# Designing a minibinder against a Halopelagius output domain protein

The target was the halobacterial output domain-containing protein from Halopelagius.

Target sequence: MNESDTSPGPNGGDDIGMRIVNEVAAALERDPMDLEPLAGLVDVDALSSLASTQSVDVSFEYEGLRVSVRTDGSVGVERLDGRRP

Starting binder: SPRLRPEVEIEEVVAADGRPLRLLAEAFLLRRDPNDPNRATVAAILTGPDGEQSNAMIRPLDLGETRTLPLTVRRNDRVIGRARVRVTLVPAN

Here is the predicted structure of the unmutated complex.
Amino acid sequence: MNESDTSPGPNGGDDIGMRIVNEVAAALERDPMDLEPLAGLVDVDALSSLASTQSVDVSFEYEGLRVSVRTDGSVGVERLDGRRP
Amino acid sequence: SPRLRPEVEIEEVVAADGRPLRLLAEAFLLRRDPNDPNRATVAAILTGPDGEQSNAMIRPLDLGETRTLPLTVRRNDRVIGRARVRVTLVPAN
Repeated sequence: MNESDTSPGPNGGDDIGMRIVNEVAAALERDPMDLEPLAGLVDVDALSSLASTQSVDVSFEYEGLRVSVRTDGSVGVERLDGRRP
Repeated sequence: SPRLRPEVEIEEVVAADGRPLRLLAEAFLLRRDPNDPNRATVAAILTGPDGEQSNAMIRPLDLGETRTLPLTVRRNDRVIGRARVRVTLVPAN
């Protein structure tokens, strides 16, 4: 049984790394294939483990945005500078 | 293999309401790089006076590398303060 192979299907994907890339690409209005590879910047396995086991939101910088992974699995993005409410 | 630990220093605390805000900064080793014994992923977090926590900010670092991480502390969905946290990866002995 291979739970790590959660390919995208009709009901969405469980791959947090792909969700992050897609959210950032959407925020930047860019093709996800044109973004810096996420795995080279952040340890996705460590990120997933921390968010699920410690009940804390997790944040990091990616493509000039602050990416947050919340404990409920949602992904948020915000600009690092110049952005105001 | 060297043992590694993060050191942390809090800087530039700014409270949302402009009043003094005491924050505690903590950092911990999340995972050593399986291919580089002198590299590790660290996490940093702020804790507010009533137990409010920032997000955990994750950053891969090399031994001796210092980075300043901006962290935000919230109560529920409302920001109560921000700070910059300087994290350095050092030998643990």

All structures and binding outcomes here were predicted by a computer model, and none was measured.

## I to R at position 58

With I to R in the binder's fourth strand, the design scored below the start, which remained the reference. The model placed neither binder confidently, so contacts could not explain the difference.

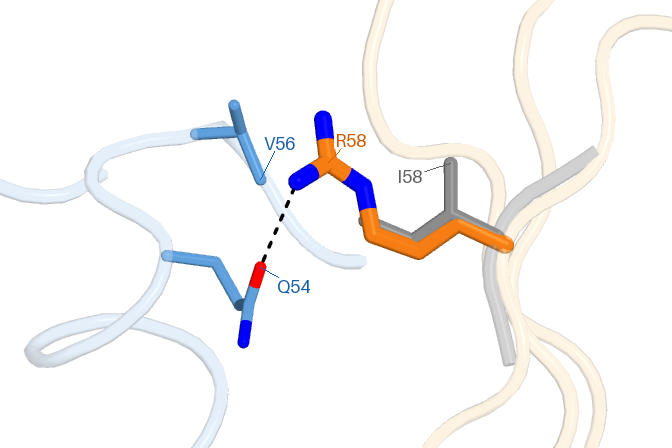
I to R at position 58 near target Q54 and V56, with the old binder overlaid on the new pose, the old side chain gray, the new orange and target residues blue. Each close-up shows one of several predicted models, with close polar atoms joined by dashes; only those that persist from model to model count as bonds in the text.

## N to D at position 55

N to D, in the same strand, strengthened predicted binding and gave a new reference. A defined pose emerged, with binder D55 lying against target D57, hydrogen bonding to S59 and forming a salt bridge with R66. The added negative charge probably helped fix the strand's position by pairing with that arginine.

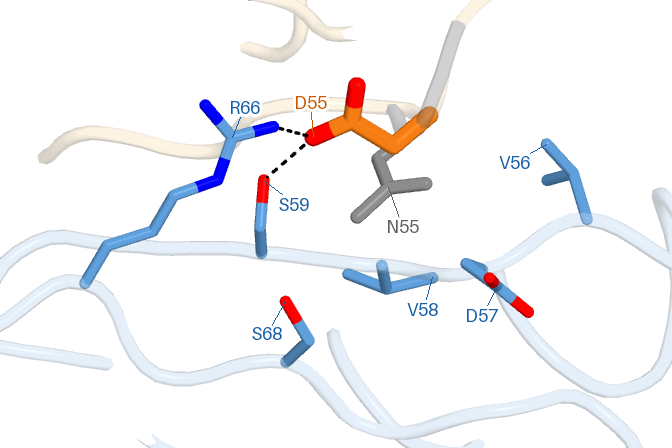
N to D at position 55, with target D57, S59 and R66.

## D to T at position 55, A to V at 56, I to Y at 58, P to Q at 70

This design scored far below the reference and had no reliable pose. In the reference, binder A56 and I58 made backbone hydrogen bonds to the target's D57–S59 stretch, pairing the chains like strands of a sheet. I58 also nestled against target V42, L47, V58 and F60, while P70, in the binder's fifth strand, made a backbone hydrogen bond to R66. With these three and D55 all changed, no single cause could be identified.

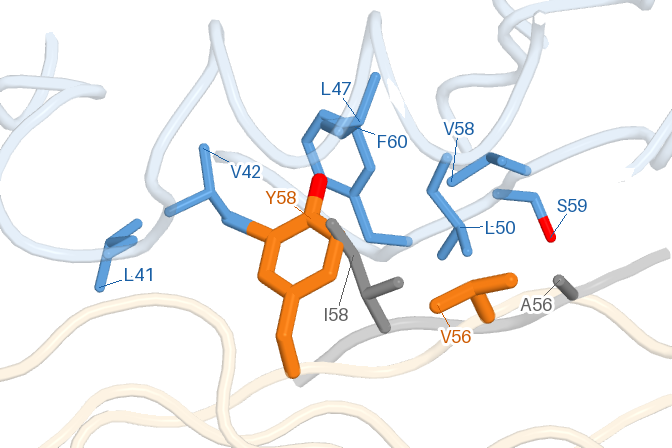
I to Y at position 58 and A to V at 56, with target V42, L47, V58 and F60.

## Q to F at position 53

Q to F was predicted to weaken binding greatly. Binder Q53, in the loop before the fourth strand, had only grazed target V56, yet the phenylalanine design could not be docked confidently. The ring may have been too bulky there, though so faint a contact explained little.

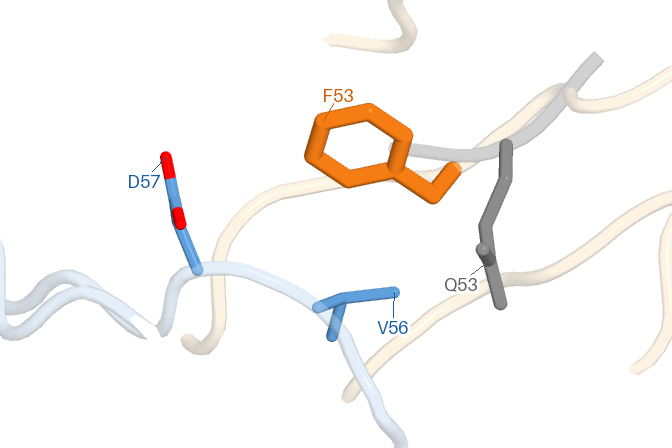
Q to F at position 53, beside target V56 and D57.

## A to T at position 56

A to T made the design far less likely to bind, by the model. Binder A56 had paired its backbone with target D57 and S59, and threonine left no dependable pose. A branched, polar side chain may have fitted poorly where the strands met.

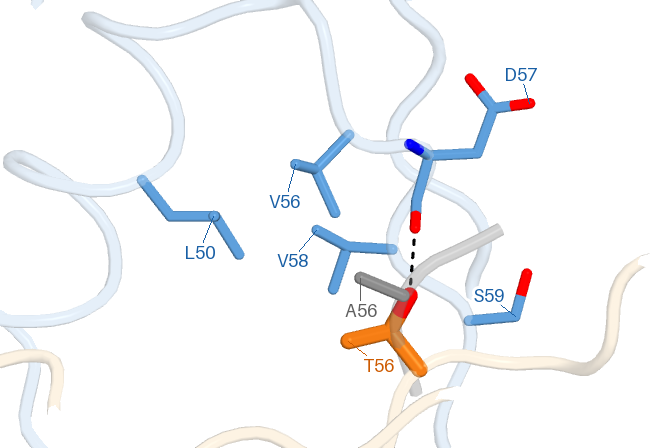
A to T at position 56, with target L50, D57, V58 and S59.

## R to H at position 31

R to H scored about level with the reference, which was retained. Binder R31, in the second strand, had formed a salt bridge with target D43, whereas histidine made no lasting contact. Binder F28 also left target L50, and binder R59 lost its salt bridge to E61. These interactions appeared dispensable.

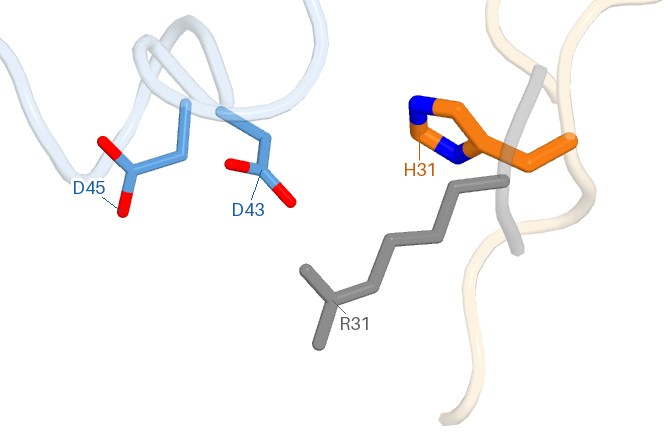
R to H at position 31, near target D43 and D45.

## M to E at position 57

Predicted binding was much weaker with M to E, and the pose became uncertain. Binder M57, in the fourth strand, had rested on target F60 and E61. Glutamate offered less nonpolar surface and was plausibly repelled by E61.

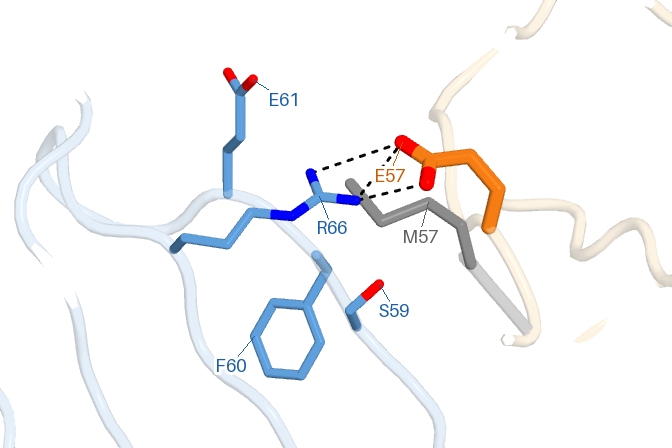
M to E at position 57, with target F60, E61 and R66.

## M to Y at position 57

M to Y was superior by the score and became the reference. The tyrosine kept methionine's contact with target F60 but lay against S59 and R66 in place of E61. A broad, uncharged ring probably covered this surface better, and aromatic rings often associate well with arginine.

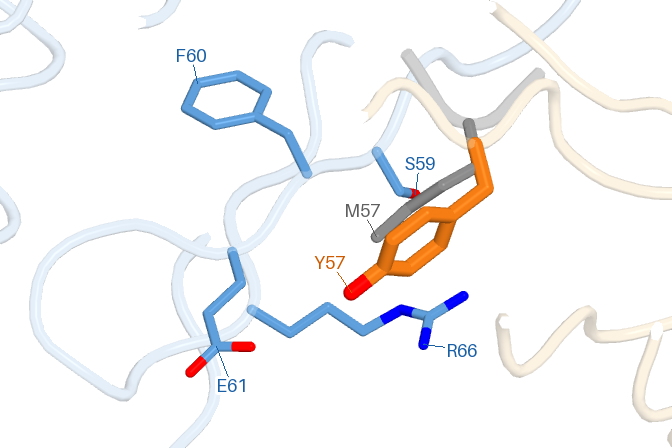
M to Y at position 57, with target S59, F60 and R66.

## R to A at position 31, I to F at 45, I to V at 58, P to M at 70

The combination was far inferior by the score, with no credible pose. Binder R31 had touched target D43, third-strand I45 had brushed V56, and P70 had bonded to R66. Shortening I58 may have loosened its fit against V42, L47, V58 and F60, but that effect was not isolated.

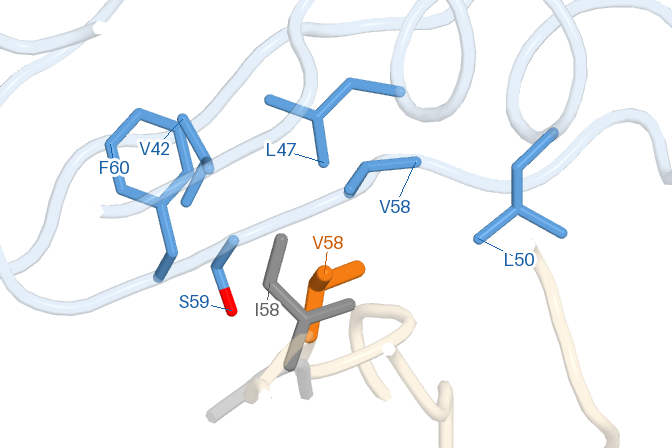
I to V at position 58, among target V42, L47, V58 and F60.

## A to G at position 56, I to A at 58

These two substitutions weakened predicted binding. Both positions kept their backbone hydrogen bonds, but G56 lost alanine's contact with target V56, and A58 no longer reached the hydrophobic patch. Binder D55 slipped from target D57 and S59, and Y57 from F60. New contacts from binder R31 to target A39 and V42, and from I45 to Q54, did not compensate. Strand pairing seemed to need side-chain packing behind it.

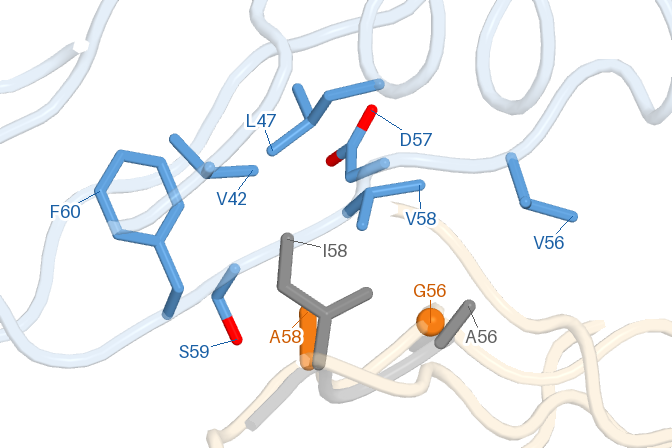
I to A at position 58 and A to G at 56, with target V42, L47, V56 and F60.

## R to N at position 74

R to N, in the fifth strand, scored below the reference. Binder R74 had formed a salt bridge with target D57, and the shorter, neutral asparagine made no persistent contact. Losing that charge pair was the likely cost, despite new packing between binder Q53 and target V56.

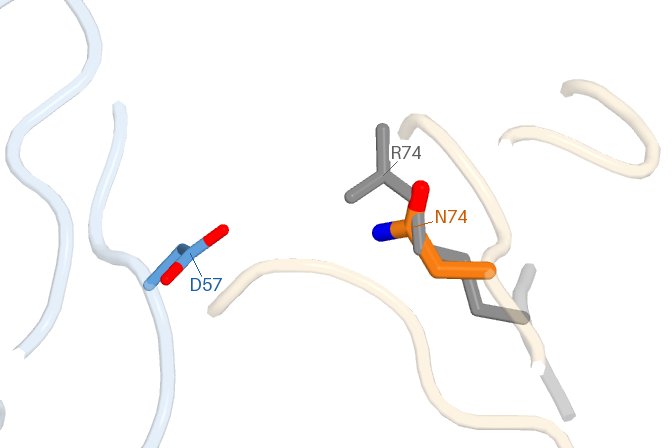
R to N at position 74, near target D57.

## P to V at position 6, T to Y at 72

This design was more likely to bind, by the model, and took over as the reference. Position 6, in the binder's first strand, had no regular target contact before or after. Fifth-strand T72 had scarcely reached target R66, whereas Y72 lay against R66 and E78 and hydrogen bonded to the G82 backbone. Tyrosine's reach was the likelier explanation, although the substitutions were not tested separately.

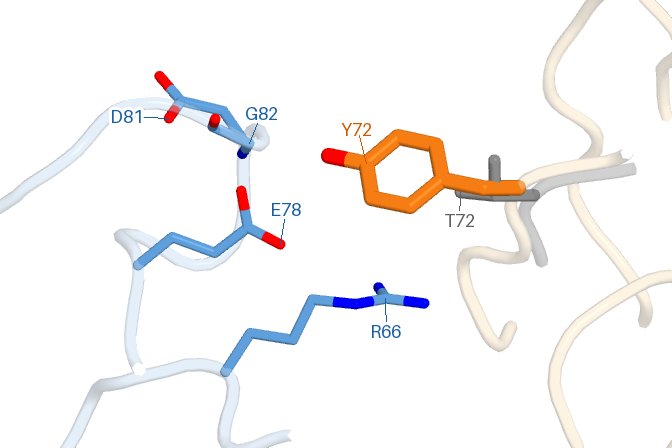
T to Y at position 72, with target R66, E78 and G82.

## R to E at position 32

R to E scored far below the reference. Neither side chain at this second-strand position held a target contact, so the effect was presumably indirect. Binder D55 shifted, trading its bonds to target S59 and R66 for one to S68 and coming close to the like-charged D57. Why the charge reversal moved it was unclear.

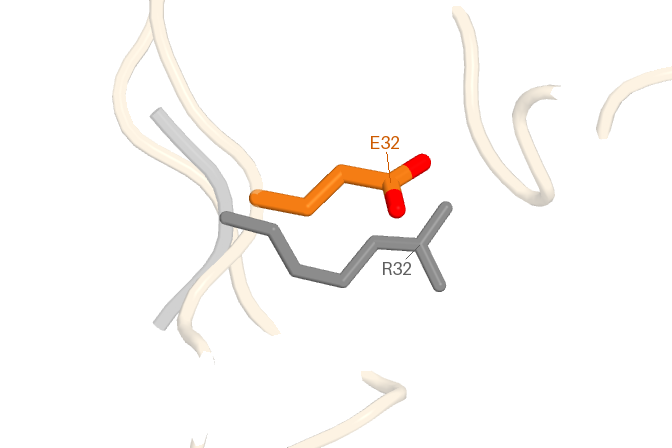
R to E at position 32, with the old binder overlaid on the new pose and no target residue near enough to draw.

## D to P at position 55, L to F at 71, Y to T at 72, V to I at 73

Predicted binding was far weaker with this set, and no firm pose remained. In the fifth strand, binder L71 had only skimmed target R66, and V73 had no stable contact. The design gave up both the D55 carboxylate and the Y72 ring, each a partner of R66, and proline may also have distorted the fourth strand. Their separate costs were unknown.

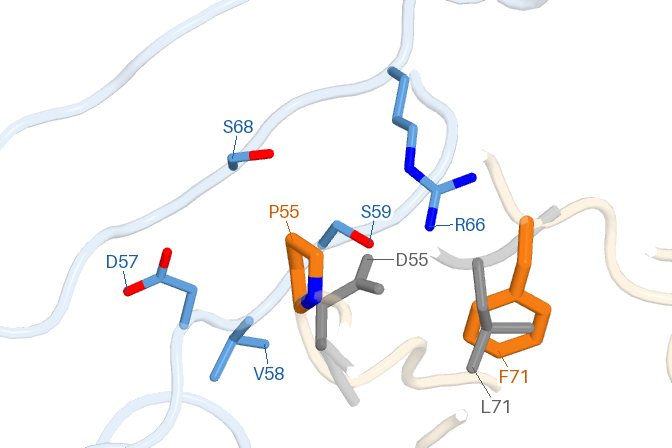
D to P at position 55 and L to F at 71, with target D57, S59 and R66.

## R to M at position 31, D to P at 55, L to F at 71, Y to H at 72

These substitutions were far inferior by the score and left the pose unresolved. Methionine could not reproduce binder R31's salt bridge to target D43, although histidine there had been tolerated. The changes at 55, 71 and 72, around target R66, were the stronger suspects.

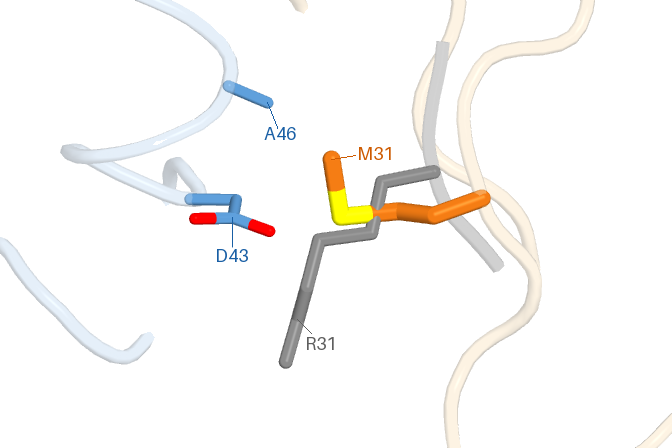
R to M at position 31 near target D43 and A46, with the variant overlaid on the earlier pose.

## L to Y at position 71, Y to W at 72

This pair was predicted to weaken binding substantially. Binder Y71 lost leucine's light touch on target R66, and W72 lay on D81 and G82 instead of R66 and E78. Binder D55 again abandoned S59 and R66 for S68, approaching D57, while L30 left target A46. The larger rings may together have disturbed the arrangement around R66.

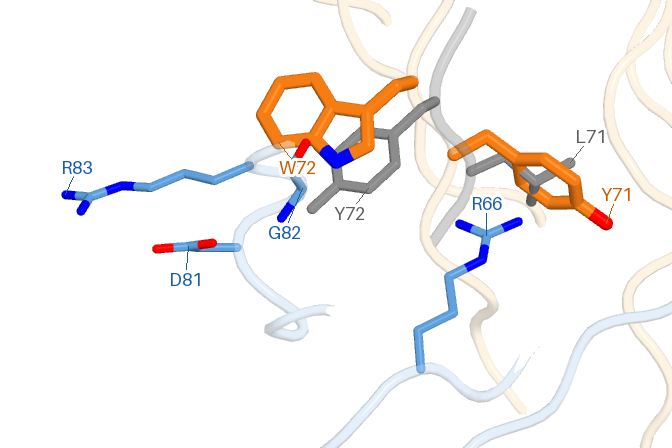
Y to W at position 72 and L to Y at 71, with target R66, D81 and G82 and the old binder overlaid on the new pose.

## A to D at position 16, R to E at 19, Q to A at 53, S to M at 54

Predicted binding was stronger, and this design became the reference. Binder loop positions 16 and 19 stayed clear of the target. A53 packed against target V56 as glutamine had, and fourth-strand M54 grazed it as serine had. Binder I45 gained contact with target Q54, and A56 with V58, while D55 released D57 and S59 but kept R66. The binder may have settled more snugly, but no single substitution could be credited.

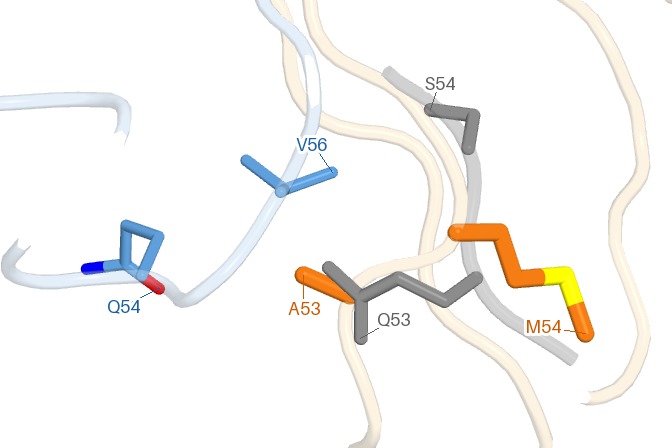
Q to A at position 53 and S to M at 54, near target Q54 and V56, with the old binder overlaid on the new pose.

## A to T at position 56

In this background, A to T scored far below the reference. Binder T56 preserved the backbone bonds to target D57 and S59 and the packing on V58, and additionally reached L50. Binder Y57 gained a hydrogen bond to the target E61 backbone, and P60 met L41. These gains did not explain the drop, though a hydroxyl pressed against nonpolar residues could account for both threonine results.

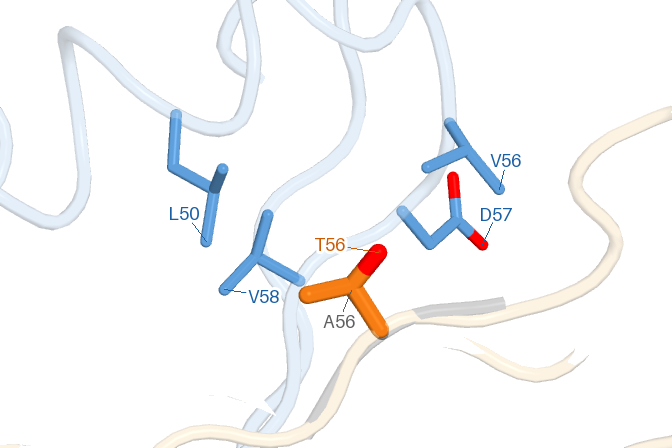
A to T at position 56, with target L50, D57 and V58.

## A to N at position 53, L to A at 71

This design was much less likely to bind, by the model, and lacked a trustworthy pose. Binder A53 had sat against target V56, and L71 had been marginally in contact with R66. Asparagine may have suited the loop poorly, or trimming leucine may have unsettled the binder's fold.

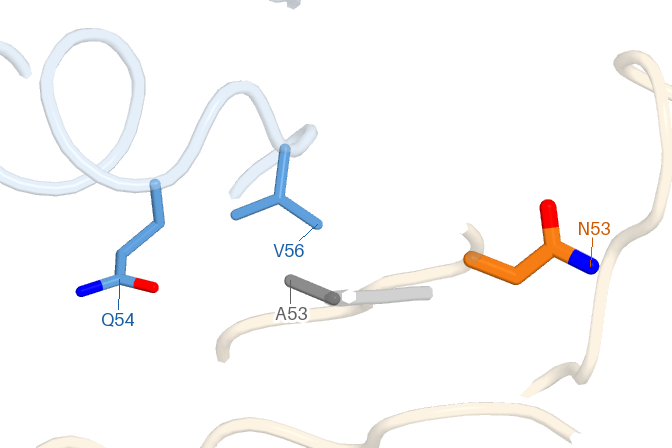
A to N at position 53 near target Q54 and V56, with the variant overlaid on the earlier pose.

## The best design and what the target favored

The best design carried V6, D16, E19, A53, M54, D55, Y57 and Y72. It scored far above the start and had a confidently predicted interface.

Final binder: SPRLRVEVEIEEVVADDGEPLRLLAEAFLLRRDPNDPNRATVAAILTGPDGEAMDAYIRPLDLGETRTLPLYVRRNDRVIGRARVRVTLVPAN

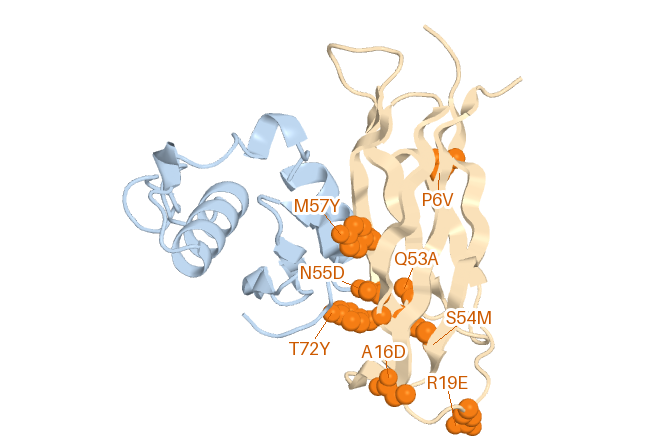
The final complex, with the target pale blue, the binder pale orange and side chains changed from the start as orange spheres.

The predictions favored a binder strand paired with target D57–S59 through positions 56 and 58. They preferred a small, nonpolar alanine at 56, against V58, and a hydrophobic isoleucine at 58, against V42, L47, V58 and F60.

Around target R66, they favored aspartate at binder 55 for the salt bridge, tyrosine at 57, the P70 backbone hydrogen bond, and tyrosine at 72, which in the final design also hydrogen bonded to E78. Arginine was preferred at 74, although its bridge to target D57 was not among the final contacts, while the bridge from R31 to D43 appeared optional.

The model argued against threonine at 56, glutamate at 57 or 32, and phenylalanine at 53. Designs that replaced D55, I58, L71 or Y72 also scored lower, though nearly always with other substitutions present.